# Swapping side chains in an antibody against an antitermination protein

The target was an antitermination protein, or possibly one domain of it, and the binder was an antibody Fv.

Target sequence: MNEYREWGKWVRDNPDCLKTKSIWLMVERSKLPVSRCVYVMTDDRGLQIDKGVSELARYCPVSANVFMMFYVWGWSHEKIAVRYLSTIGYRGKSRASRHDVRSALIKAESFLAGLLHKLYSFT

Starting design: VH: EVQLVQSGAEVKKPGESLKISCKGSGYTPNPTLDGWVRQMPGKGLEWMGIIDPYSSAKRYSPSFQGQVTISADKSITTAYLQWSSLKASDTAMYYCARIEWLRDSTDMHWGQGTLVTVSS VL: DIVMTQTPLSSPVTLGQPASISCRSSQSLLDSDGDNLLYWLQQRPGQPPRLLIYEASKRASGVPDRFSGSGAGTDFTLKISRVEAEDVGVYYCMQSIQPPYTFGGGTKVEIK

Folding the sequences together gives this model.
């Protein structure tokens, strides 16, 4: 159901395929475990999502980073809140919460859903 | 590997402006945060502030808020620290540090330091 | 701000003998995932700091196994099992659970 979780697994198995990706998406292969889980993601769809994430990074780089930390690295909402959002003072807060991470993820997912539907649904 | 190279030592007078730099050599695809650390002569370390160079989001430690400006230019992988008007009390060693996040580990890289001397 | 307190301030040690450095935080450094967000740094004379230990007990890349970190919550320890001449310097603990990040006051390790 959640194609972004499947995309995260695909990225971990195929980091060298991300030729149009942002610097952030080129995580070193030796530091990501190879996925052993079954996933449903074609290379074409994986590259479409990667291009969408690159556009998200231009539009809202914080939401793009949160998206990658959650779906590719598998960080919990708490880890993202403490290590990233609180450190950078997200939305002027002295301390970010799991709700802030969820909000950033919803923003990223909504952007991607709209963008990918517009670009690829008729082909 | 990432190497952080800082601009050279500075001798300044009170009231002068200054901008020092920290350039990353080598390419890193991992998320990073860049920070500046002050070490006053014979003293310990103090975080001044942190910047995410890709989003430009930043946070100053409270005692440095309004005293300095932290910025970055992601196109040349360079972070900056600047003063509009130096004081003698700004005499210190200034380090840049880069926290690099990997999935299951953390690396930290440090520049060689920039000695700033402010005297009349 | 989280206050980080290091003891001792100075640790003169005979070559080949162990050294032990304590760090105490004013608040717990344990996150809800069970990670202790504490770093140990080494600053050799005339050099920038260097990361030794992250997450209280994990050695950074290239750090010899004579360095070990332990502790949880508010009390942490760095141990050097056999001090070598190259280990002379000042050691700092640092927390990253809550901005602003803060350092301990440092512990100077020196050879008797």
């Amino acid at each position: 159901m959640n194609e972004y979780r499947e995309w995260g697994k695909w990225v971990r198995d195929n980091p060298d395929c991300l030729k149009t990706k942002s610097i952030w998406l080129m995580v070193e292969r030796s530091k990501l475990p190879v996925s052993r889980c079954v996933y449903v993601m074609t290379d074409d769809r994986g590259l479409q999502i990667d291009k969408g994430v690159s556009e998200l990074a231009r539009y809202c780089p914080v939401s793009a980073n949160v998206f990658m930390m959650f779906y590719v690295w598998g960080w919990s909402h708490e880890k993202i809140a403490v290590r990233y959002l609180s450190t950078i003072g997200y939305r002027g807060k002295s301390r970010a919460s799991r709700h802030d991470v969820r909000s950033a993820l919803i923003k990223a997912e909504s952007f991607l859903a709209g963008l990918l539907h517009k670009l690829y649904s008729f082909t | 590997e990432v190497q952080l190279v800082q601009s050279g030592a500075e001798v300044k007078k009170p009231g002068e402006s200054l901008k020092i730099s920290c350039k990353g050599s080598g390419y890193t695809p991992n998320p990073t945060l860049d920070g500046w650390v002050r070490q006053m002569p014979g003293k310990g370390l103090e975080w001044m502030g942190i910047i995410d160079p890709y989003s430009s989001a930043k946070r100053y430690s409270p005692s440095f808020q309004g005293q300095v400006t932290i910025s970055a230019d992601k196109s040349i992988t360079t972070a900056y620290l600047q003063w509009s008007s130096l004081k003698a009390s700004d005499t210190a060693m200034y380090y840049c540090a880069r926290i690099e996040w990997l999935r299951d580990s953390t690396d930290m890289h440090w520049g060689q330091g920039t000695l700033v001397t402010v005297s009349s | 701000d989280i206050v980080m307190t290091q003891t001792p301030l100075s640790s003169p040690v005979t070559l080949g003998q162990p050294a032990s450095i304590s760090c105490r935080s004013s608040q717990s450094l344990l996150d809800s995932d069970g990670d202790n967000l504490l770093y140990w740094l080494q600053q050799r004379p005339g050099q920038p700091p260097r990361l030794l230990i992250y997450e209280a007990s994990k050695r950074a890349s290239g750090v010899p196994d004579r360095f070990s970190g332990s502790g949880a919550g508010t009390d942490f320890t760095l141990k050097i099992s056999r001090v070598e001449a190259e280990d002379v310097g000042v050691y700092y603990c640092m927390q990253s659970i809550q901005p602003p990040y803060t350092f301990g006051g440092g512990t100077k390790v020196e050879i008797k």

The site was a largely helical surface, combining nonpolar and aromatic target residues such as M69, W73, W75 and I88 with charged ones such as K79 and R83. Numbering runs sequentially along each chain and follows no antibody scheme. All structures and changes in binding were computed, not measured.

## Variant 1: heavy-chain N30F + light-chain D33L

Heavy-chain N30 in CDR-H1 grazed target W73, and light-chain D33 in CDR-L1 hydrogen-bonded to target S76. The variant was predicted to bind about as well as the start, which remained the working design.

The phenylalanine found no steady partner, while the leucine lay against target E78, K79 and R83. The pose shifted, and gains may have offset losses.

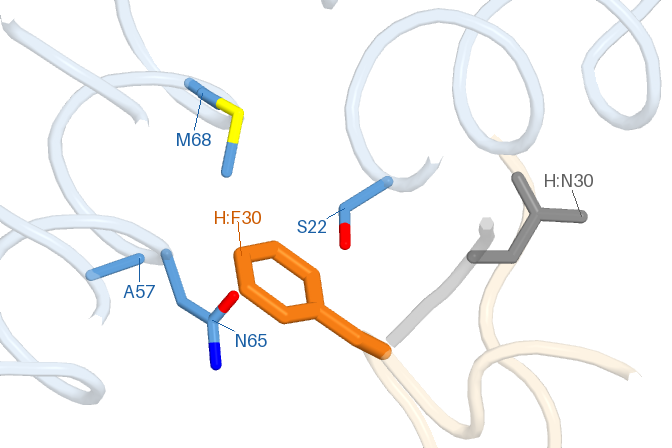
Heavy-chain N30F, with the old binder overlaid on the new pose, shows the old side chain in gray, the new in orange, and target S22, A57, N65 and M68 in blue. Throughout, dashed lines are the polar contacts of just the one model drawn; the text follows the consensus of the predictions, so the two can differ.

## Variant 2: heavy-chain L33G + W101P + light-chain D31E

Heavy-chain L33 rested on target T87, and heavy-chain W101 in CDR-H3 touched target M69, W73, W75, R83 and Y84. Light-chain D31 brushed target R83. This variant probably bound less strongly, by prediction, and was dropped.

In a shifted pose, the glutamate formed a salt bridge with target R83, but the glycine had no steady contact and the proline only skimmed target W75. Losing the broad tryptophan ring was a likely cost, though it was not tested alone.

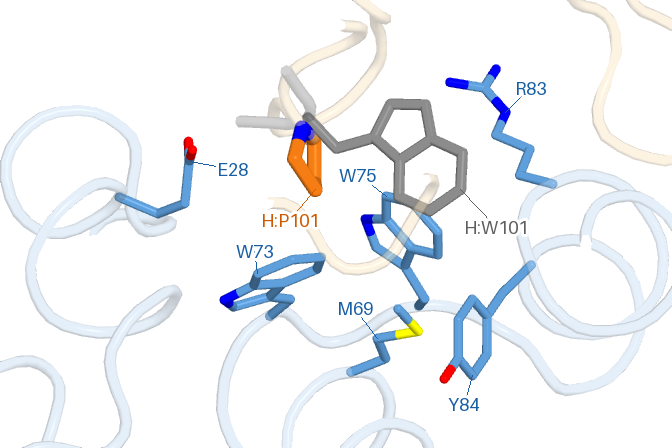
Heavy-chain W101P is shown with target M69, W73, W75, R83 and Y84.

## Variant 3: heavy-chain P31V + K58W

Heavy-chain P31 lay against target W24, M69 and W73, while heavy-chain K58 in CDR-H2 scarcely reached target I88. The predicted effect was to leave binding about as it was, and neither swap was kept.

Valine met target M26 and W73, apparently a fair nonpolar exchange. The tryptophan remained as marginal as the lysine.

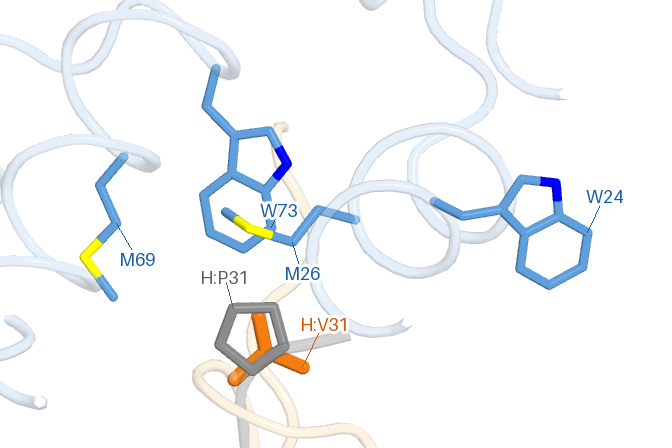
Heavy-chain P31V is shown with target W24, M26, M69 and W73.

## Variant 4: heavy-chain D52F + light-chain I97K

Heavy-chain D52 in CDR-H2 hydrogen-bonded to target Y84, and light-chain I97 in CDR-L3 grazed target V82. The variant was predicted to bind far worse and was discarded.

No reliable pose emerged. Phenylalanine is bulky and cannot make the aspartate's hydrogen bond, which may explain the loss, but the lysine could also have contributed.

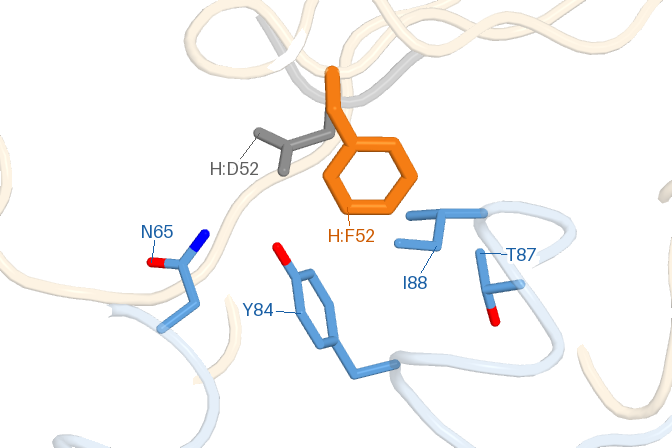
Heavy-chain D52F is shown with target N65, Y84, T87 and I88.

## Variant 5: heavy-chain P29N + light-chain D35R + P99R

Heavy-chain P29 touched target I23, light-chain D35 formed salt bridges with target K79 and R83, and light-chain P99 rested on target S86. The variant was expected to bind far less strongly and was set aside.

Its placement was too uncertain to assign contacts. Arginine facing two positive target residues could have been repelled, and removing prolines may have loosened the loops.

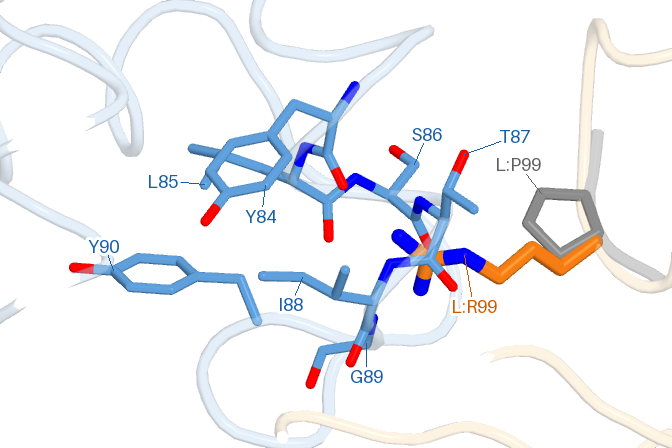
Light-chain P99R, overlaid on the earlier pose, is shown with target Y84 through Y90.

## Variant 6: heavy-chain P29V

This swap replaced only the CDR-H1 proline beside target I23. Its computed effect was to leave binding roughly unchanged, so the proline stayed.

Valine leaned on target W24 instead, suggesting that either small nonpolar side chain could serve.

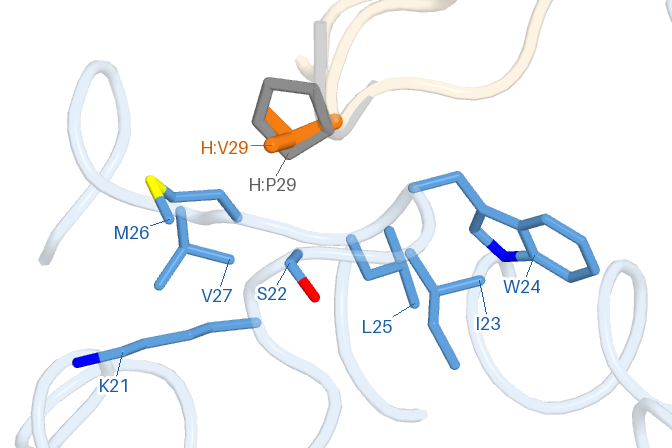
Heavy-chain P29V is shown with target K21 through V27.

## Variant 7: heavy-chain Y27R + L33Y + light-chain D33N

Heavy-chain Y27 had no steady partner, heavy-chain L33 touched target T87, and light-chain D33 hydrogen-bonded to target S76. The variant was predicted to bind worse and was not kept.

Both contacts survived, and the asparagine also reached target K79, although heavy-chain R103 left target L32. These contacts did not clearly explain the decline.

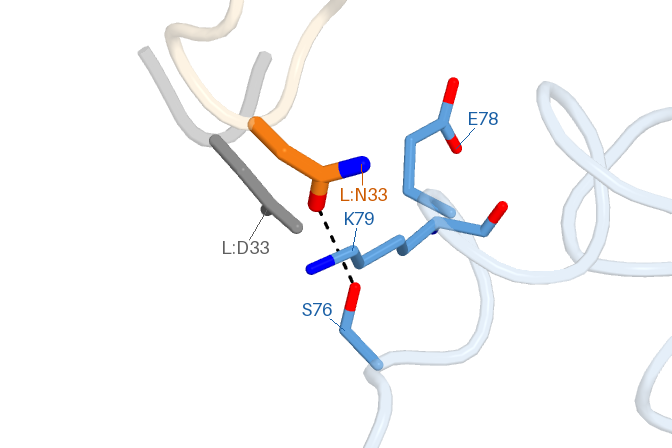
Light-chain D33N is shown with target S76, E78 and K79.

## Variant 8: heavy-chain R103A + light-chain D31E

Heavy-chain R103 in CDR-H3 lay against target L32, P33 and W73. It hydrogen-bonded to the backbone of W73 and, through its own backbone, to target W75. Light-chain D31 only brushed target R83. The variant probably bound more strongly, as modelled, and became the working design.

Alanine retained the backbone bond to target W75 and the packing against L32 and W73. Glutamate, one carbon longer than aspartate, touched target K79 and formed a salt bridge with R83. That reach plausibly helped, but neither swap was isolated, and the same bridge had not rescued variant 2.

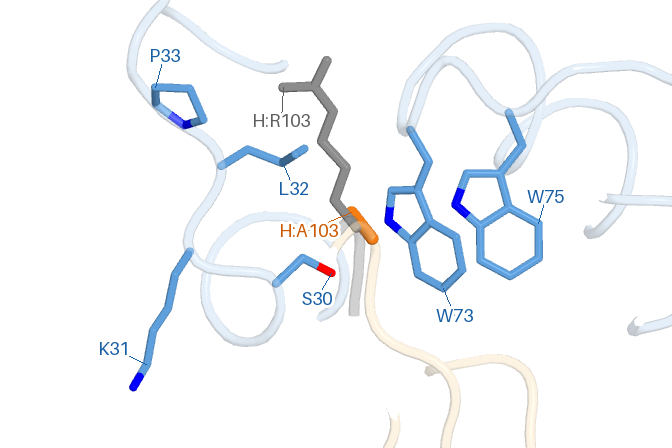
Heavy-chain R103A is shown with target L32, P33, W73 and W75.

## Variant 9: heavy-chain K58R

The lysine made only glancing contact with target I88. The swap's predicted effect was to leave binding much as it was, and it was not adopted.

Arginine engaged no further, and heavy-chain W101 lost contact with target Y84. As in variant 3, position 58 seemed peripheral.

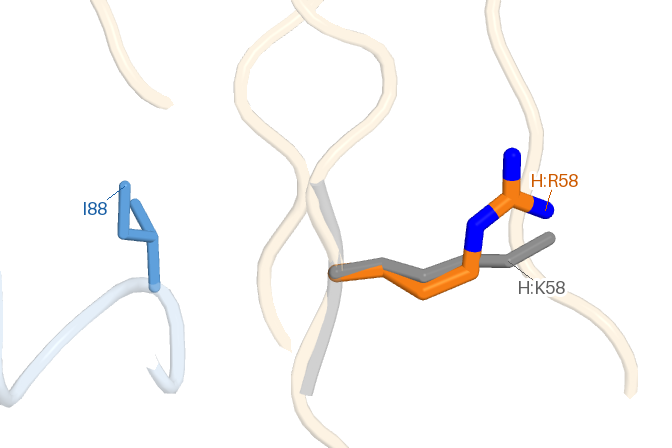
Heavy-chain K58R is shown with target I88.

## Variant 10: heavy-chain A103Y

The alanine touched target L32 and W73, and its backbone bonded to target W75. The variant was predicted to bind about as well, so alanine remained.

Tyrosine added contacts with target S30 and P33 but lost the backbone bond, perhaps an even trade.

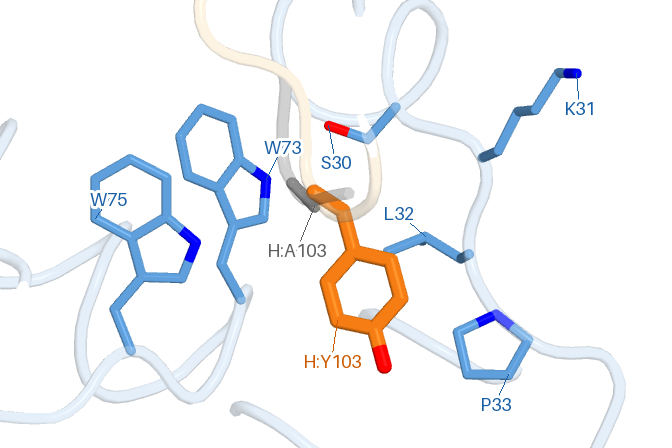
Heavy-chain A103Y is shown with target S30, L32, P33, W73 and W75.

## Variant 11: heavy-chain T32S + A57L + R59Q

Heavy-chain T32 had no lasting target contact. In CDR-H2, A57 touched target I88, while R59 hydrogen-bonded to the target backbone at S86, K93 and S94. The variant probably bound more strongly, by prediction, and all three swaps entered the working design.

Leucine spanned target I88 and Y90, glutamine bonded to the backbone of target S86 and T87, and serine stayed unengaged. Heavy-chain D52 also settled against target I88. Fuller nonpolar packing may have helped, though no single swap could be credited.

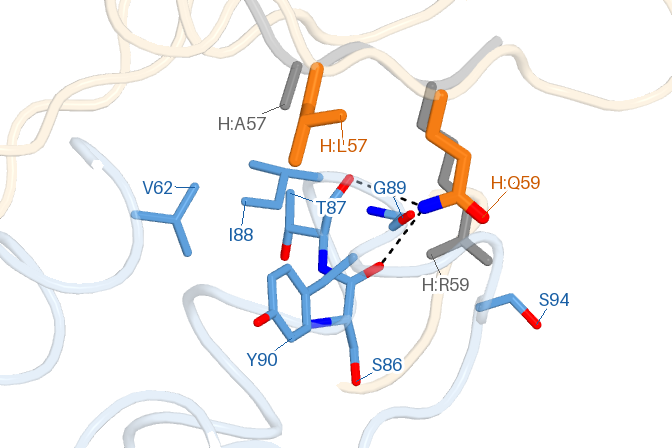
Heavy-chain R59Q + A57L is shown with target S86, T87, I88, Y90 and S94.

## Variant 12: heavy-chain L102G

This CDR-H3 leucine rested against target R29. The swap's computed effect was to strengthen binding, and it was carried forward.

Glycine only skimmed target K31, W73 and W75. Elsewhere, heavy-chain N30 gained a hydrogen bond to target N65 and heavy-chain Q59 met target G89, while heavy-chain E100 lost its salt bridge to target R29. A smaller, more flexible residue may have let the surrounding loops seat better.

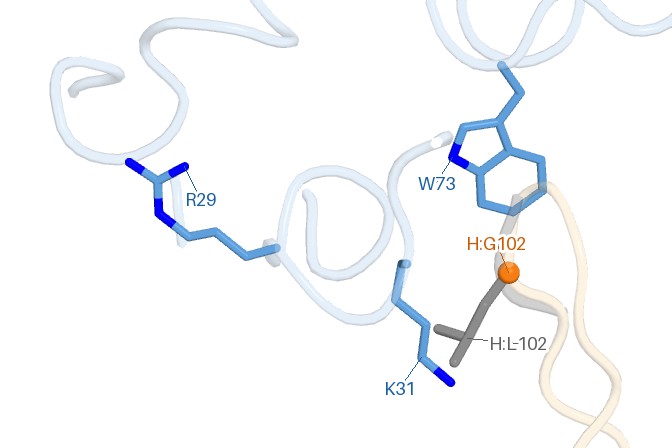
Heavy-chain L102G is shown with target R29, K31 and W73.

## Variant 13: heavy-chain L57A + G102L

Heavy-chain L57 covered target I88 and Y90, while heavy-chain G102 hardly met the target. The variant was predicted to bind worse, and the working design stood.

Alanine no longer reached target Y90, the leucine returned to target R29, and heavy-chain W101 lost target M69. This fitted a preference for bulk at 57 and room at 102, without separating the two.

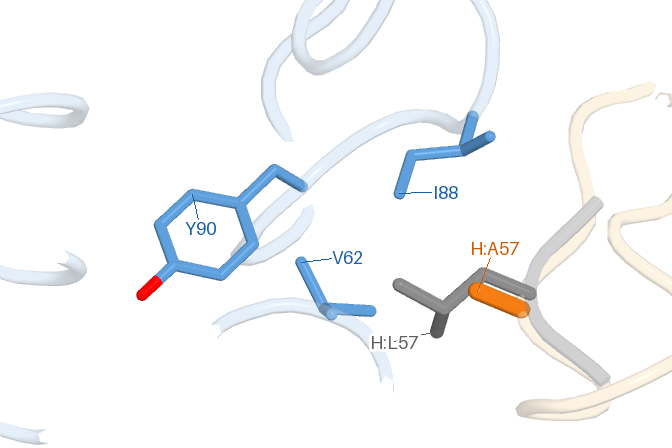
Heavy-chain L57A is shown with target V62, I88 and Y90.

## Variant 14: heavy-chain Y54M + D104G + light-chain Y101R

Heavy-chain Y54 grazed target P61, and heavy-chain D104 grazed target P33 and V34. Light-chain Y101 in CDR-L3 lay against target T87 and hydrogen-bonded to it. The variant probably bound about as strongly, as modelled, and was not retained.

Methionine stayed marginal, glycine made no steady contact, and arginine preserved the bond to target T87, which may have limited any cost.

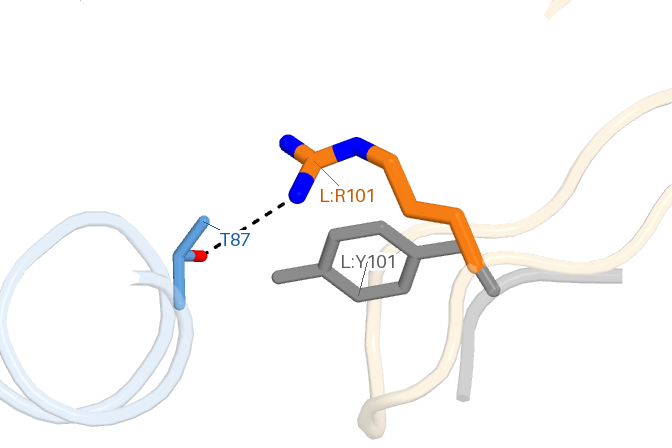
Light-chain Y101R is shown with target T87.

## Variant 15: heavy-chain S55F + light-chain P99T

Heavy-chain S55 lightly touched target P61 and V62, as light-chain P99 did target S86 and S94. The predicted effect was to weaken binding greatly, and both swaps were dropped.

Phenylalanine pressed on target P61, while threonine touched target T87 and bonded to the backbone of S94. However, heavy-chain D52 lost target Y84 and I88, and heavy-chain L57 lost target Y90. The new contacts seemingly displaced more valuable ones.

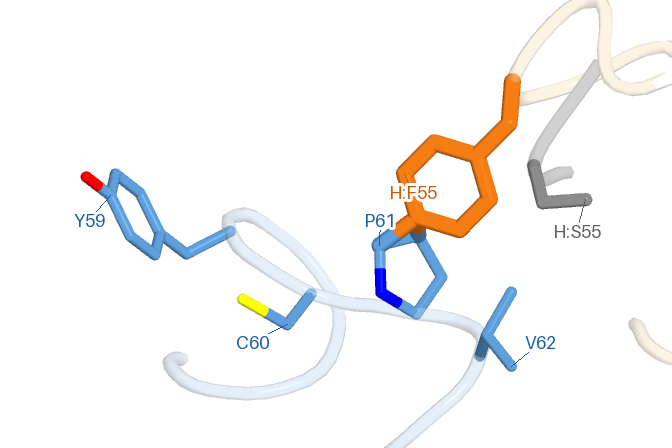
Heavy-chain S55F is shown with target Y59, C60, P61 and V62.

## The final design and what the target wants

Variant 12 was the best overall and was predicted to bind far better than the start. It carried heavy-chain T32S + A57L + R59Q + L102G + R103A and light-chain D31E.

Final design: VH: EVQLVQSGAEVKKPGESLKISCKGSGYTPNPSLDGWVRQMPGKGLEWMGIIDPYSSLKQYSPSFQGQVTISADKSITTAYLQWSSLKASDTAMYYCARIEWGADSTDMHWGQGTLVTVSS VL: DIVMTQTPLSSPVTLGQPASISCRSSQSLLESDGDNLLYWLQQRPGQPPRLLIYEASKRASGVPDRFSGSGAGTDFTLKISRVEAEDVGVYYCMQSIQPPYTFGGGTKVEIK

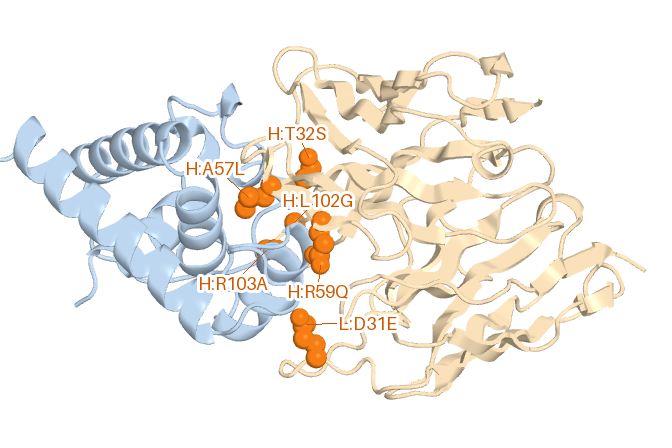
The final complex shows the target in pale blue, the binder in pale orange, and side chains changed from the start as orange spheres.

The predictions favored a large aromatic at heavy-chain 101, against target M69, W73, W75 and Y84, supported by a small nonpolar residue at heavy-chain 31. Glycine was preferred to leucine at heavy-chain 102, the only gain traced to a single swap, while alanine sufficed at 103.

Around target Y84 to Y90, the favored heavy-chain combination was a hydrogen-bonding aspartate at 52, leucines at 33 and 57, and a glutamine at 59 that bonded to the target backbone. The positive target residues K79 and R83 were met by acidic light-chain E31, D33, D35 and E55.

With the caution that these swaps came in groups, the predictions argued against removing heavy-chain W101, placing phenylalanine at heavy-chain 52 or 55, reversing the charge at light-chain 35, or replacing heavy-chain L33 or light-chain P99.